Scientist: The target is the ribosome assembly RNA-binding protein YhbY, from Gammaproteobacteria: MSLSETQKRYLRGLGHQLKPIVMVGEAGLSASLLQEYETTLAHHELIKVRVKVGDRVERDALVNELCAKGKAELVQRVGNTALLYRPNPDKKKIVLPNP

The starting design is a 94-residue minibinder: SLSVEEYYEKLKSYATREERRLLRELMKKMDEETLREIAKYLVKFYEAEERGDWKAEAEAAYILEKLVKRAIREAGDPELRKLLEAFYEDFFQN

Folding the sequences together gives this model.
């Protein structure tokens, strides 16, 4: 369910220089974008999503919706970029440190 | 390097309304040298974001976070500390 502070710190370190690979704009969360998001999250486990909309409240709501729909943890948000994590036990790539 | 006012002028095209409000409040209470460094890296962050330079964007964000956390730790005025914490939480979520 939730990550420990040690695990979040580890994931922030891994994610520091990741390229944003999913882009959400004013059109919001279309079905095709959500499918791309799910595929990408399952493949990489740790991804950056850029959410650039004109309103801070709307941005934060979209980030929360991405976390809910993807069953992902929000590791960090910096400006318009959110770092999201979901482990994939069938295709594990990231080994978390102990809590 | 630029003055706080010059950095603020650059930020008008990038910053959200809330970010601009917080920066104006910080200009009233914070020493100019520390605020200039914060504004500098905020400009660097947004300019890197605009040009798609995700490595420079991440580097600017890393430095900005360190500067703001240090300023929060060193703030003696509770009102200044609250403003800095609001700025931090608006920009960063860890």
């Amino acid at each position: 369910m939730s990550l420990s502070e040690t695990q979040k710190r580890y994931l922030r370190g891994l994610g520091h220089q990741l390229k944003p690979i999913v882009m959400v704009g004013e059109a919001g969360l279309s079905a095709s974008l959500l499918q791309e998001y799910e595929t990408t999250l399952a493949h990489h486990e740790l991804i950056k999503v850029r959410v650039k909309v004109g309103d801070r409240v709307e941005r934060d709501a979209l980030v929360n919706e991405l976390c809910a729909k993807g069953k992902a943890e929000l590791v960090q948000r910096v400006g318009n970029t959110a770092l999201l994590y979901r482990p994939n036990p069938d295709k594990k790539k990231i080994v978390l440190p102990n809590p | 390097s630029l003055s706080v006012e010059e950095y603020y002028e650059k930020l008008k095209s990038y910053a959200t309304r809330e970010e601009r409000r917080l920066l104006r409040e910080l200009m009233k209470k914070m020493d100019e040298e520390t605020l200039r460094e914060i504004a500098k890296y905020l400009v660097k962050f947004y300019e890197a974001e605009e040009r798609g330079d995700w490595k420079a964007e991440a580097e600017a964000a890393y430095i900005l976070e360190k500067l703001v956390k240090r300023a929060i730790r060193e703030a003696g005025d509770p009102e200044l500390r609250k403003l800095l914490e609001a700025f931090y939480e608006d920009f960063f979520q860890n």

How does it sit?

Colleague: Binder Phe45, Phe91 and Phe92 gather around target Val78, while the backbones of binder Phe91 and Gln93 hydrogen bond to target Gly79 and Arg77. Binder Glu49 and Glu57 form salt bridges with target Arg50, and binder Asp90 with target Arg56. Binder Trp54 lies against the target's Lys19 and Pro20. These structures and all the binding effects are computed, and would need confirming by experiment.

Scientist: What happens when binder phenylalanine 92 is changed to histidine?

Colleague: That is computed to be unfavorable. The histidine still touches target Val78, but binder Phe45 loses its hold on that valine, suggesting a looser hydrophobic cluster.

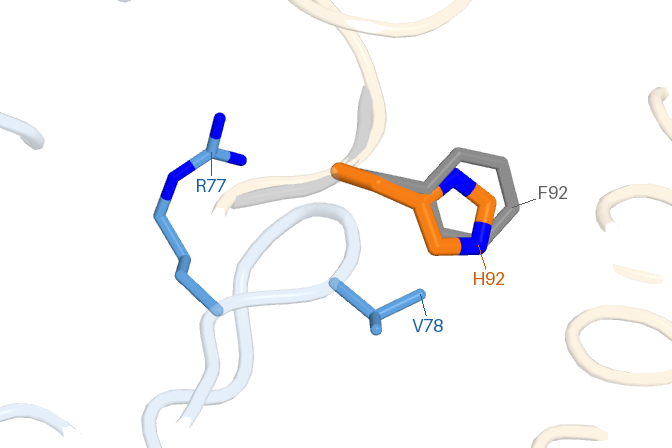
Phenylalanine 92 to histidine near target Arg77 and Val78, with the old side chain gray, the new one orange and target residues blue. Here and below, any dashes link polar atoms that lie close in one sampled model; only those that persist from model to model count as bonds in the text.

Scientist: And tryptophan 54 to aspartate with glutamate 59 to histidine?

Colleague: The pair is computed to be unfavorable. Aspartate keeps the contact with target Lys19 but loses Pro20, whose ring offers a natural surface for an aromatic partner. His59 has no lasting target contact, so I suspect the missing tryptophan, though the mutations aren't separated.

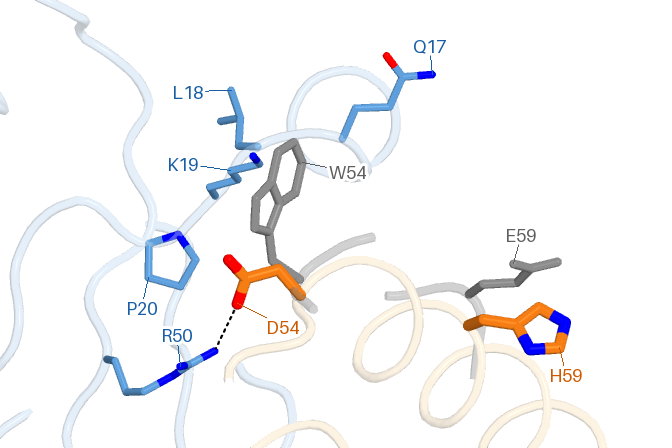
Tryptophan 54 to aspartate and glutamate 59 to histidine, with target Lys19 and Pro20.

Scientist: How about leucine 26 to methionine, alanine 58 to aspartate and asparagine 94 to glutamine?

Colleague: This candidate is computed to be favorable and becomes the working design. Asp58 adds a hydrogen bond to target His16, which alanine only rested against. The longer Gln94 trades a hydrogen bond with target Gln76 for one with Arg12. Met26 makes no stable target contact. Either new bond could contribute.

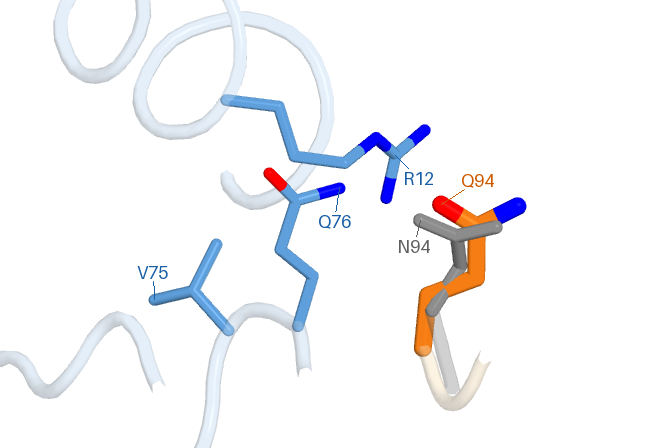
Asparagine 94 to glutamine beside target Arg12 and Gln76.

Scientist: From there, glutamate 57 to arginine, glutamine 93 to tyrosine and glutamine 94 back to asparagine?

Colleague: Together they are computed to be unfavorable. Arg57 hydrogen bonds to target Thr81 and the Val78 backbone, but gives up the Arg50 salt bridge and puts positive charge near Lys48, a likely cost. Tyr93 and Asn94 lose hydrogen bonds to target Arg77 and Arg12, despite new contacts with Gln76. Binder Glu49's salt bridges also disappear.

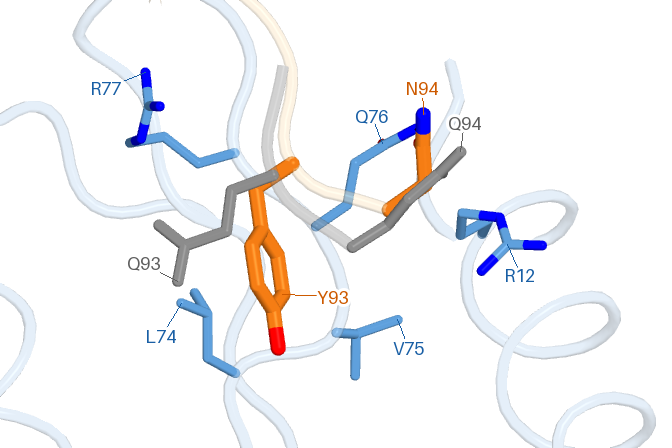
Glutamine 93 to tyrosine and glutamine 94 to asparagine, with target Arg12, Gln76 and Arg77.

Scientist: What about just glutamate 57 to glutamine?

Colleague: It is computed to be unfavorable. Glutamine is similar in size but neutral, and the salt bridge to target Arg50 goes with nothing in its place. That suggests the negative charge itself matters.

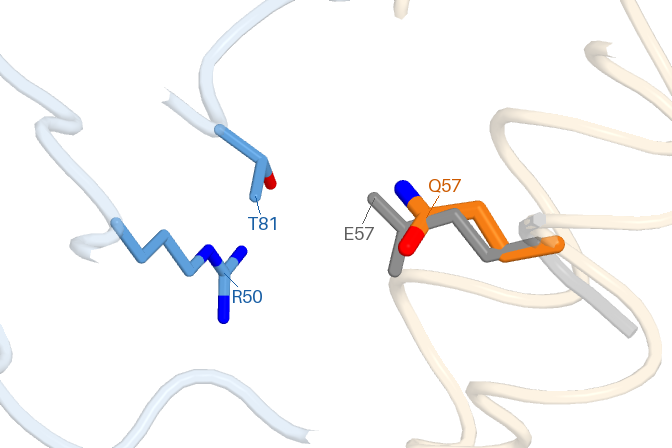
Glutamate 57 to glutamine near target Arg50 and Thr81.

Scientist: And tryptophan 54 to valine?

Colleague: That mutation is computed to be unfavorable. In the working design, tryptophan spans target Gln17, Leu18, Lys19 and Pro20, whereas valine reaches only Gln17 and Lys19. A small hydrophobic group apparently covers too little.

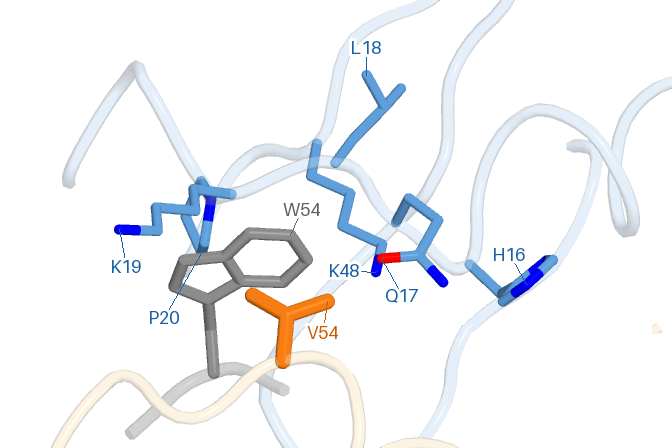
Tryptophan 54 to valine against target Gln17 through Pro20.

Scientist: What does glutamate 59 to arginine do?

Colleague: It is computed to be favorable, so Arg59 joins the working design. Neither side chain touches the target consistently, and the contacts don't explain the gain.

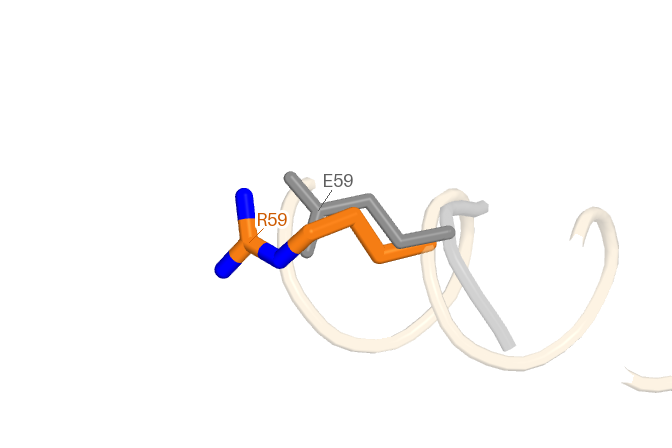
Glutamate 59 to arginine, with no target residue close enough to be drawn.

Scientist: Next, aspartate 58 to glutamate with glutamine 93 to asparagine?

Colleague: This candidate is computed to be strongly unfavorable. Glu58 keeps the bond to target His16 and even adds a salt bridge with Lys48. The shorter Asn93 retains its backbone bond to target Arg77, but loses the additional hydrogen bond there and the packing on Leu74. Lost reach may be the cost, though either mutation could be responsible.

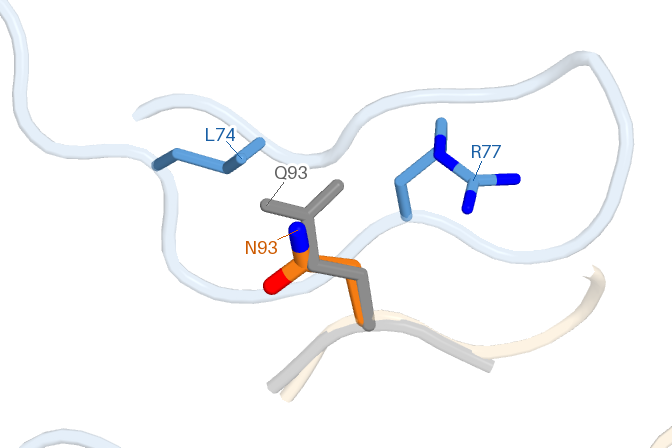
Glutamine 93 to asparagine near target Leu74 and Arg77.

Scientist: How does tryptophan 54 to tyrosine fare?

Colleague: It is computed to be unfavorable by a wide margin. Tyrosine covers target Lys19 and Pro20 but misses Gln17 and Leu18, and binder Gln94 stops packing on target Arg12. The loop seems to prefer tryptophan's broad double ring, though coverage doesn't explain why tyrosine costs so much.

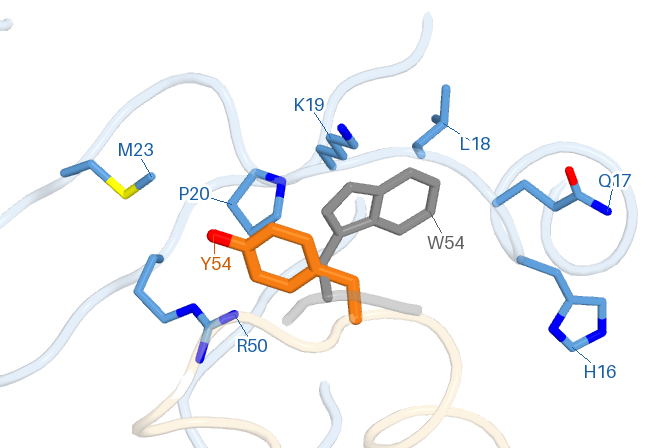
Tryptophan 54 to tyrosine against target Gln17 through Pro20.

Scientist: And glutamate 49 to valine with aspartate 58 to asparagine?

Colleague: The combination is computed to be strongly unfavorable. Valine only grazes target Arg50, giving up salt bridges to Arg50 and Lys52 and a hydrogen bond to Asn80. Asn58 shifts to bonding with target Lys48 and the His16 backbone. Removing two acids from opposite a basic surface plausibly hurts.

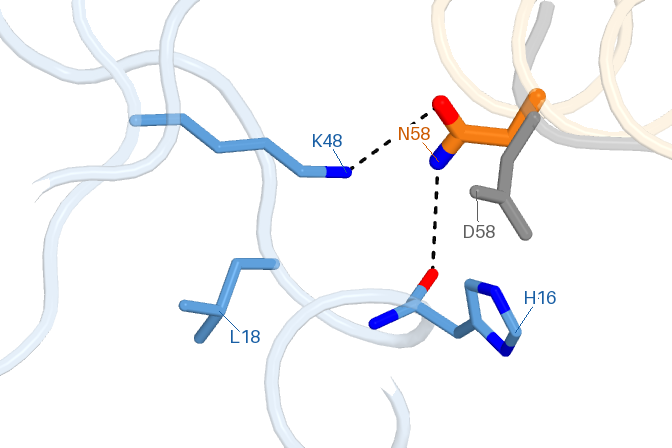
Aspartate 58 to asparagine near target His16 and Lys48.

Scientist: What about aspartate 58 to serine, phenylalanine 91 to tryptophan and glutamine 93 to methionine?

Colleague: That set is computed to be very unfavorable. Ser58 bonds to the backbone of target His16 but no longer packs against the residue. Met93 keeps target Leu74 and its backbone bond to Arg77, losing its other Arg77 contacts. Trp91 preserves phenylalanine's contacts, yet binder Phe45 loses target Gly79, perhaps through crowding.

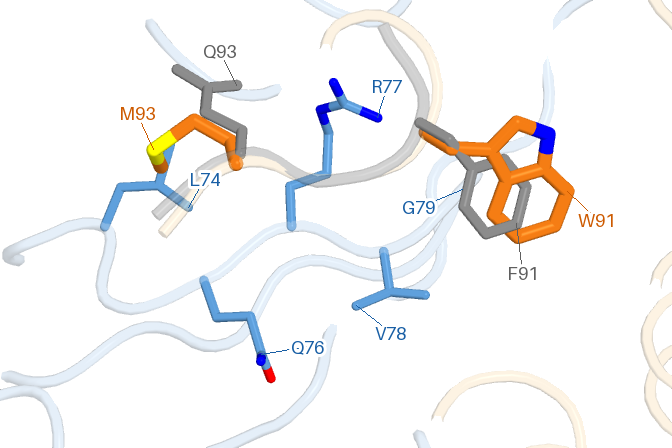
Glutamine 93 to methionine and phenylalanine 91 to tryptophan, with target Leu74, Arg77, Val78 and Gly79.

Scientist: Suppose glutamate 57 to glutamine comes with glutamate 89 to tyrosine?

Colleague: The result is computed to be unfavorable. The salt bridge to target Arg50 is lost again, and Tyr89 merely brushes target Arg77, as the glutamate did, so it offers no evident compensation.

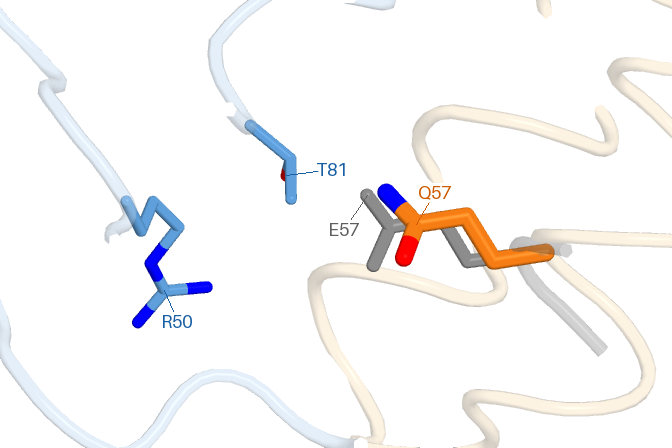
Glutamate 57 to glutamine, shown with target Arg50 and Thr81.

Scientist: And phenylalanine 45 to tyrosine with tryptophan 54 to glutamine?

Colleague: This pair is computed to be strongly unfavorable. Tyr45 gains a hydrogen bond to the target's Val78 backbone but stops packing on Gly79. Gln54 touches only Lys19 of the four target residues tryptophan covered. Both patches lose packing, which one new bond probably cannot repay.

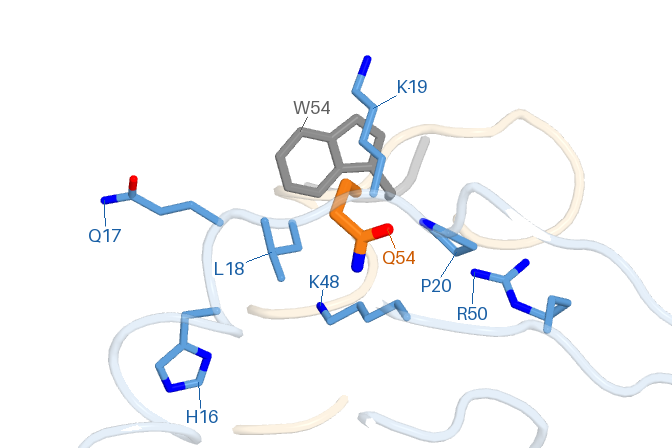
Tryptophan 54 to glutamine beside target Gln17 through Pro20.

Scientist: What happens with phenylalanine 92 to aspartate?

Colleague: It is computed to be about neutral, and the working design keeps phenylalanine. Aspartate exchanges packing on target Val78 for a hydrogen bond to Gln76. So the ring seems replaceable, and histidine's earlier penalty may reflect the disturbance of binder Phe45.

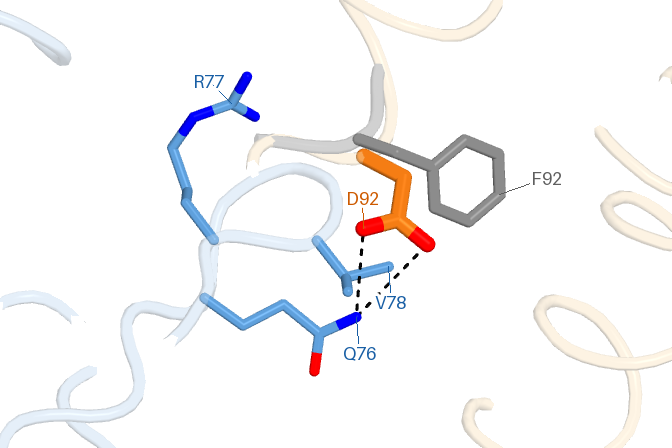
Phenylalanine 92 to aspartate near target Gln76 and Val78.

Scientist: How about aspartate 58 to serine, isoleucine 63 to glutamate and aspartate 90 to glutamate?

Colleague: Together they are computed to be very unfavorable. Ser58 leaves target His16 for Lys48, and binder Glu49 loses its bridge to target Arg50. Glu90 preserves the bridge to target Arg56. Position 63 has no persistent target contact, though replacing a hydrophobic residue with a charge might unsettle the binder's fold.

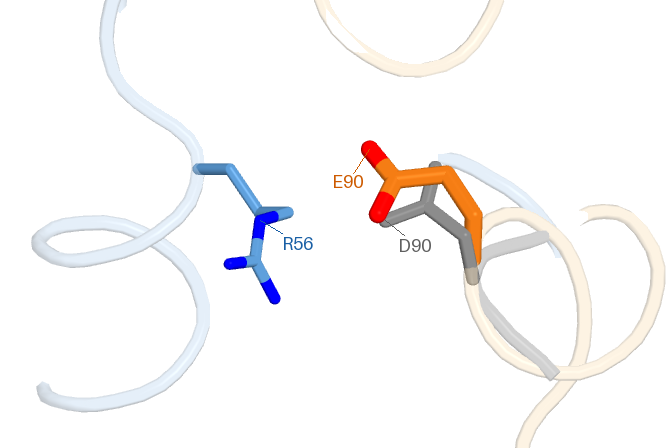
Aspartate 90 to glutamate beside target Arg56.

Scientist: And phenylalanine 45 to leucine with phenylalanine 91 to glutamate?

Colleague: That candidate is computed to be strongly unfavorable. Leu45 keeps target Val78 but loses Gly79. Glu91 stops packing on both, retaining only the backbone bond to Gly79. Glycine's lack of a side chain lets rings lie close, so removing both rings likely leaves this patch poorly covered.

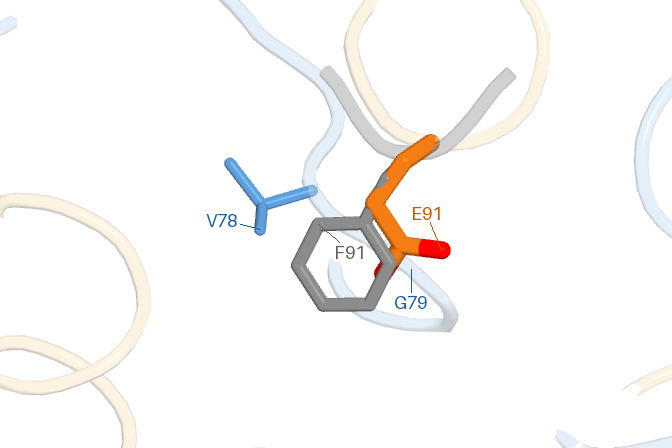
Phenylalanine 91 to glutamate at target Val78 and Gly79.

Scientist: What about tyrosine 14 to methionine with alanine 61 to glycine?

Colleague: The pair is computed to be favorable, and both enter the working design. Position 14 has no regular target contact, and position 61 only skims target Val78 before and after. Binder Gln93 even loses a hydrogen bond to target Arg77, so the contacts leave this gain unexplained.

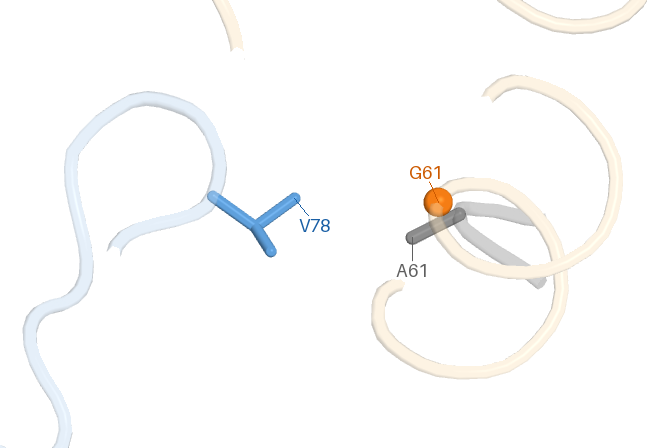
Alanine 61 to glycine near target Val78.

Scientist: Then phenylalanine 45 to tyrosine, glutamate 89 to tryptophan and phenylalanine 91 to tyrosine?

Colleague: These are computed to be unfavorable by a large margin. Tyr45 bonds to the target's Val78 backbone but no longer packs on Val78 or Gly79. Trp89 adds a backbone bond to target Arg77, and Tyr91 keeps the old contacts. Extra hydroxyls may fit poorly in this nonpolar patch, though no single mutation is isolated.

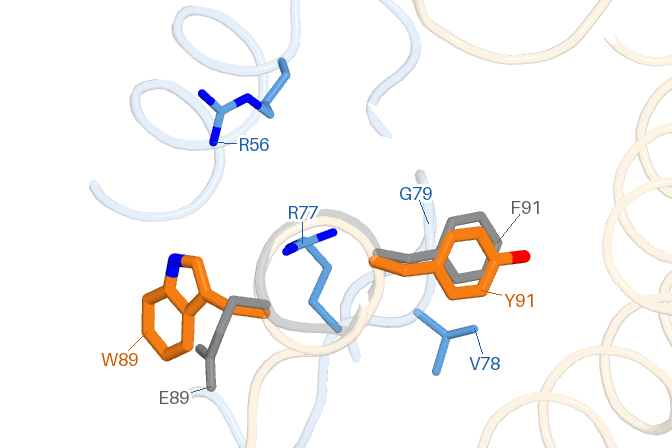
Phenylalanine 91 to tyrosine and glutamate 89 to tryptophan, with target Arg77, Val78 and Gly79.

Scientist: And glutamate 49 to tyrosine?

Colleague: It is computed to be unfavorable. Tyrosine rests against target Arg50 but sacrifices the salt bridge with Lys52 and the hydrogen bond to Asn80. An acid seems better suited here.

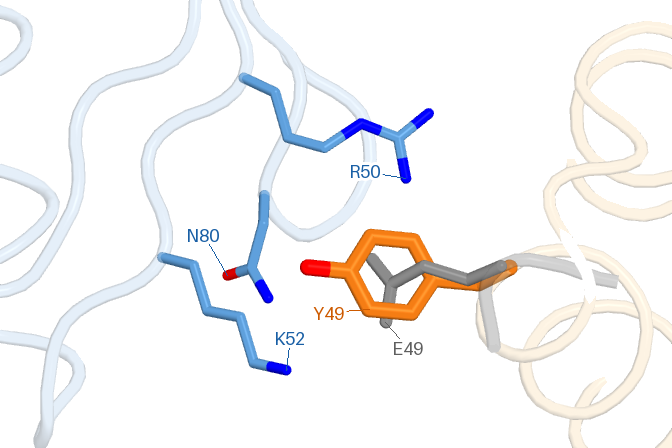
Glutamate 49 to tyrosine among target Arg50, Lys52 and Asn80.

Scientist: Which design comes out best overall?

Colleague: The one carrying Met14, Met26, Asp58, Arg59, Gly61 and Gln94. It is computed to be far more favorable than the start, with a confidently predicted interface.

Its sequence is: SLSVEEYYEKLKSMATREERRLLREMMKKMDEETLREIAKYLVKFYEAEERGDWKAEDRAGYILEKLVKRAIREAGDPELRKLLEAFYEDFFQQ

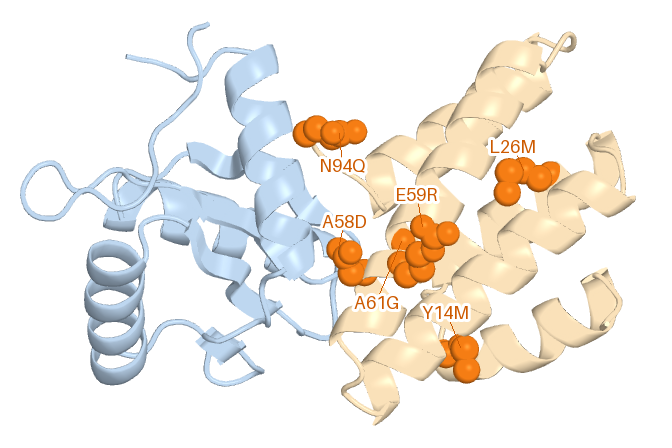
The whole final complex, with the target pale blue, the binder pale orange and side chains that differ from the start as orange spheres.

Scientist: So what does this target want from a binder?

Colleague: The predictions favor acids facing its basic surface: binder Glu49 at target Lys52 and Asn80, Glu57 at Arg50, Asp58 at His16 and Lys48, and Asp90 at Arg56. They favor tryptophan at binder position 54 across target Gln17 through Pro20, and phenylalanines at 45 and 91 over target Val78 and Gly79. At the binder's tail, Gln93 packs on target Leu74 and pairs backbones with Arg77, while Gln94 bonds to Arg12. Position 92 tolerates aspartate, though histidine is disfavored.

Single mutations give the firmest support for binder Glu49, Trp54 and Glu57, and also favor the binder's Arg59 for reasons the contacts don't reveal. The other preferences rest on combined changes. The predictions argue against removing or reversing the interface's negative charges, shrinking the tryptophan, or making the rings at 45 and 91 more polar.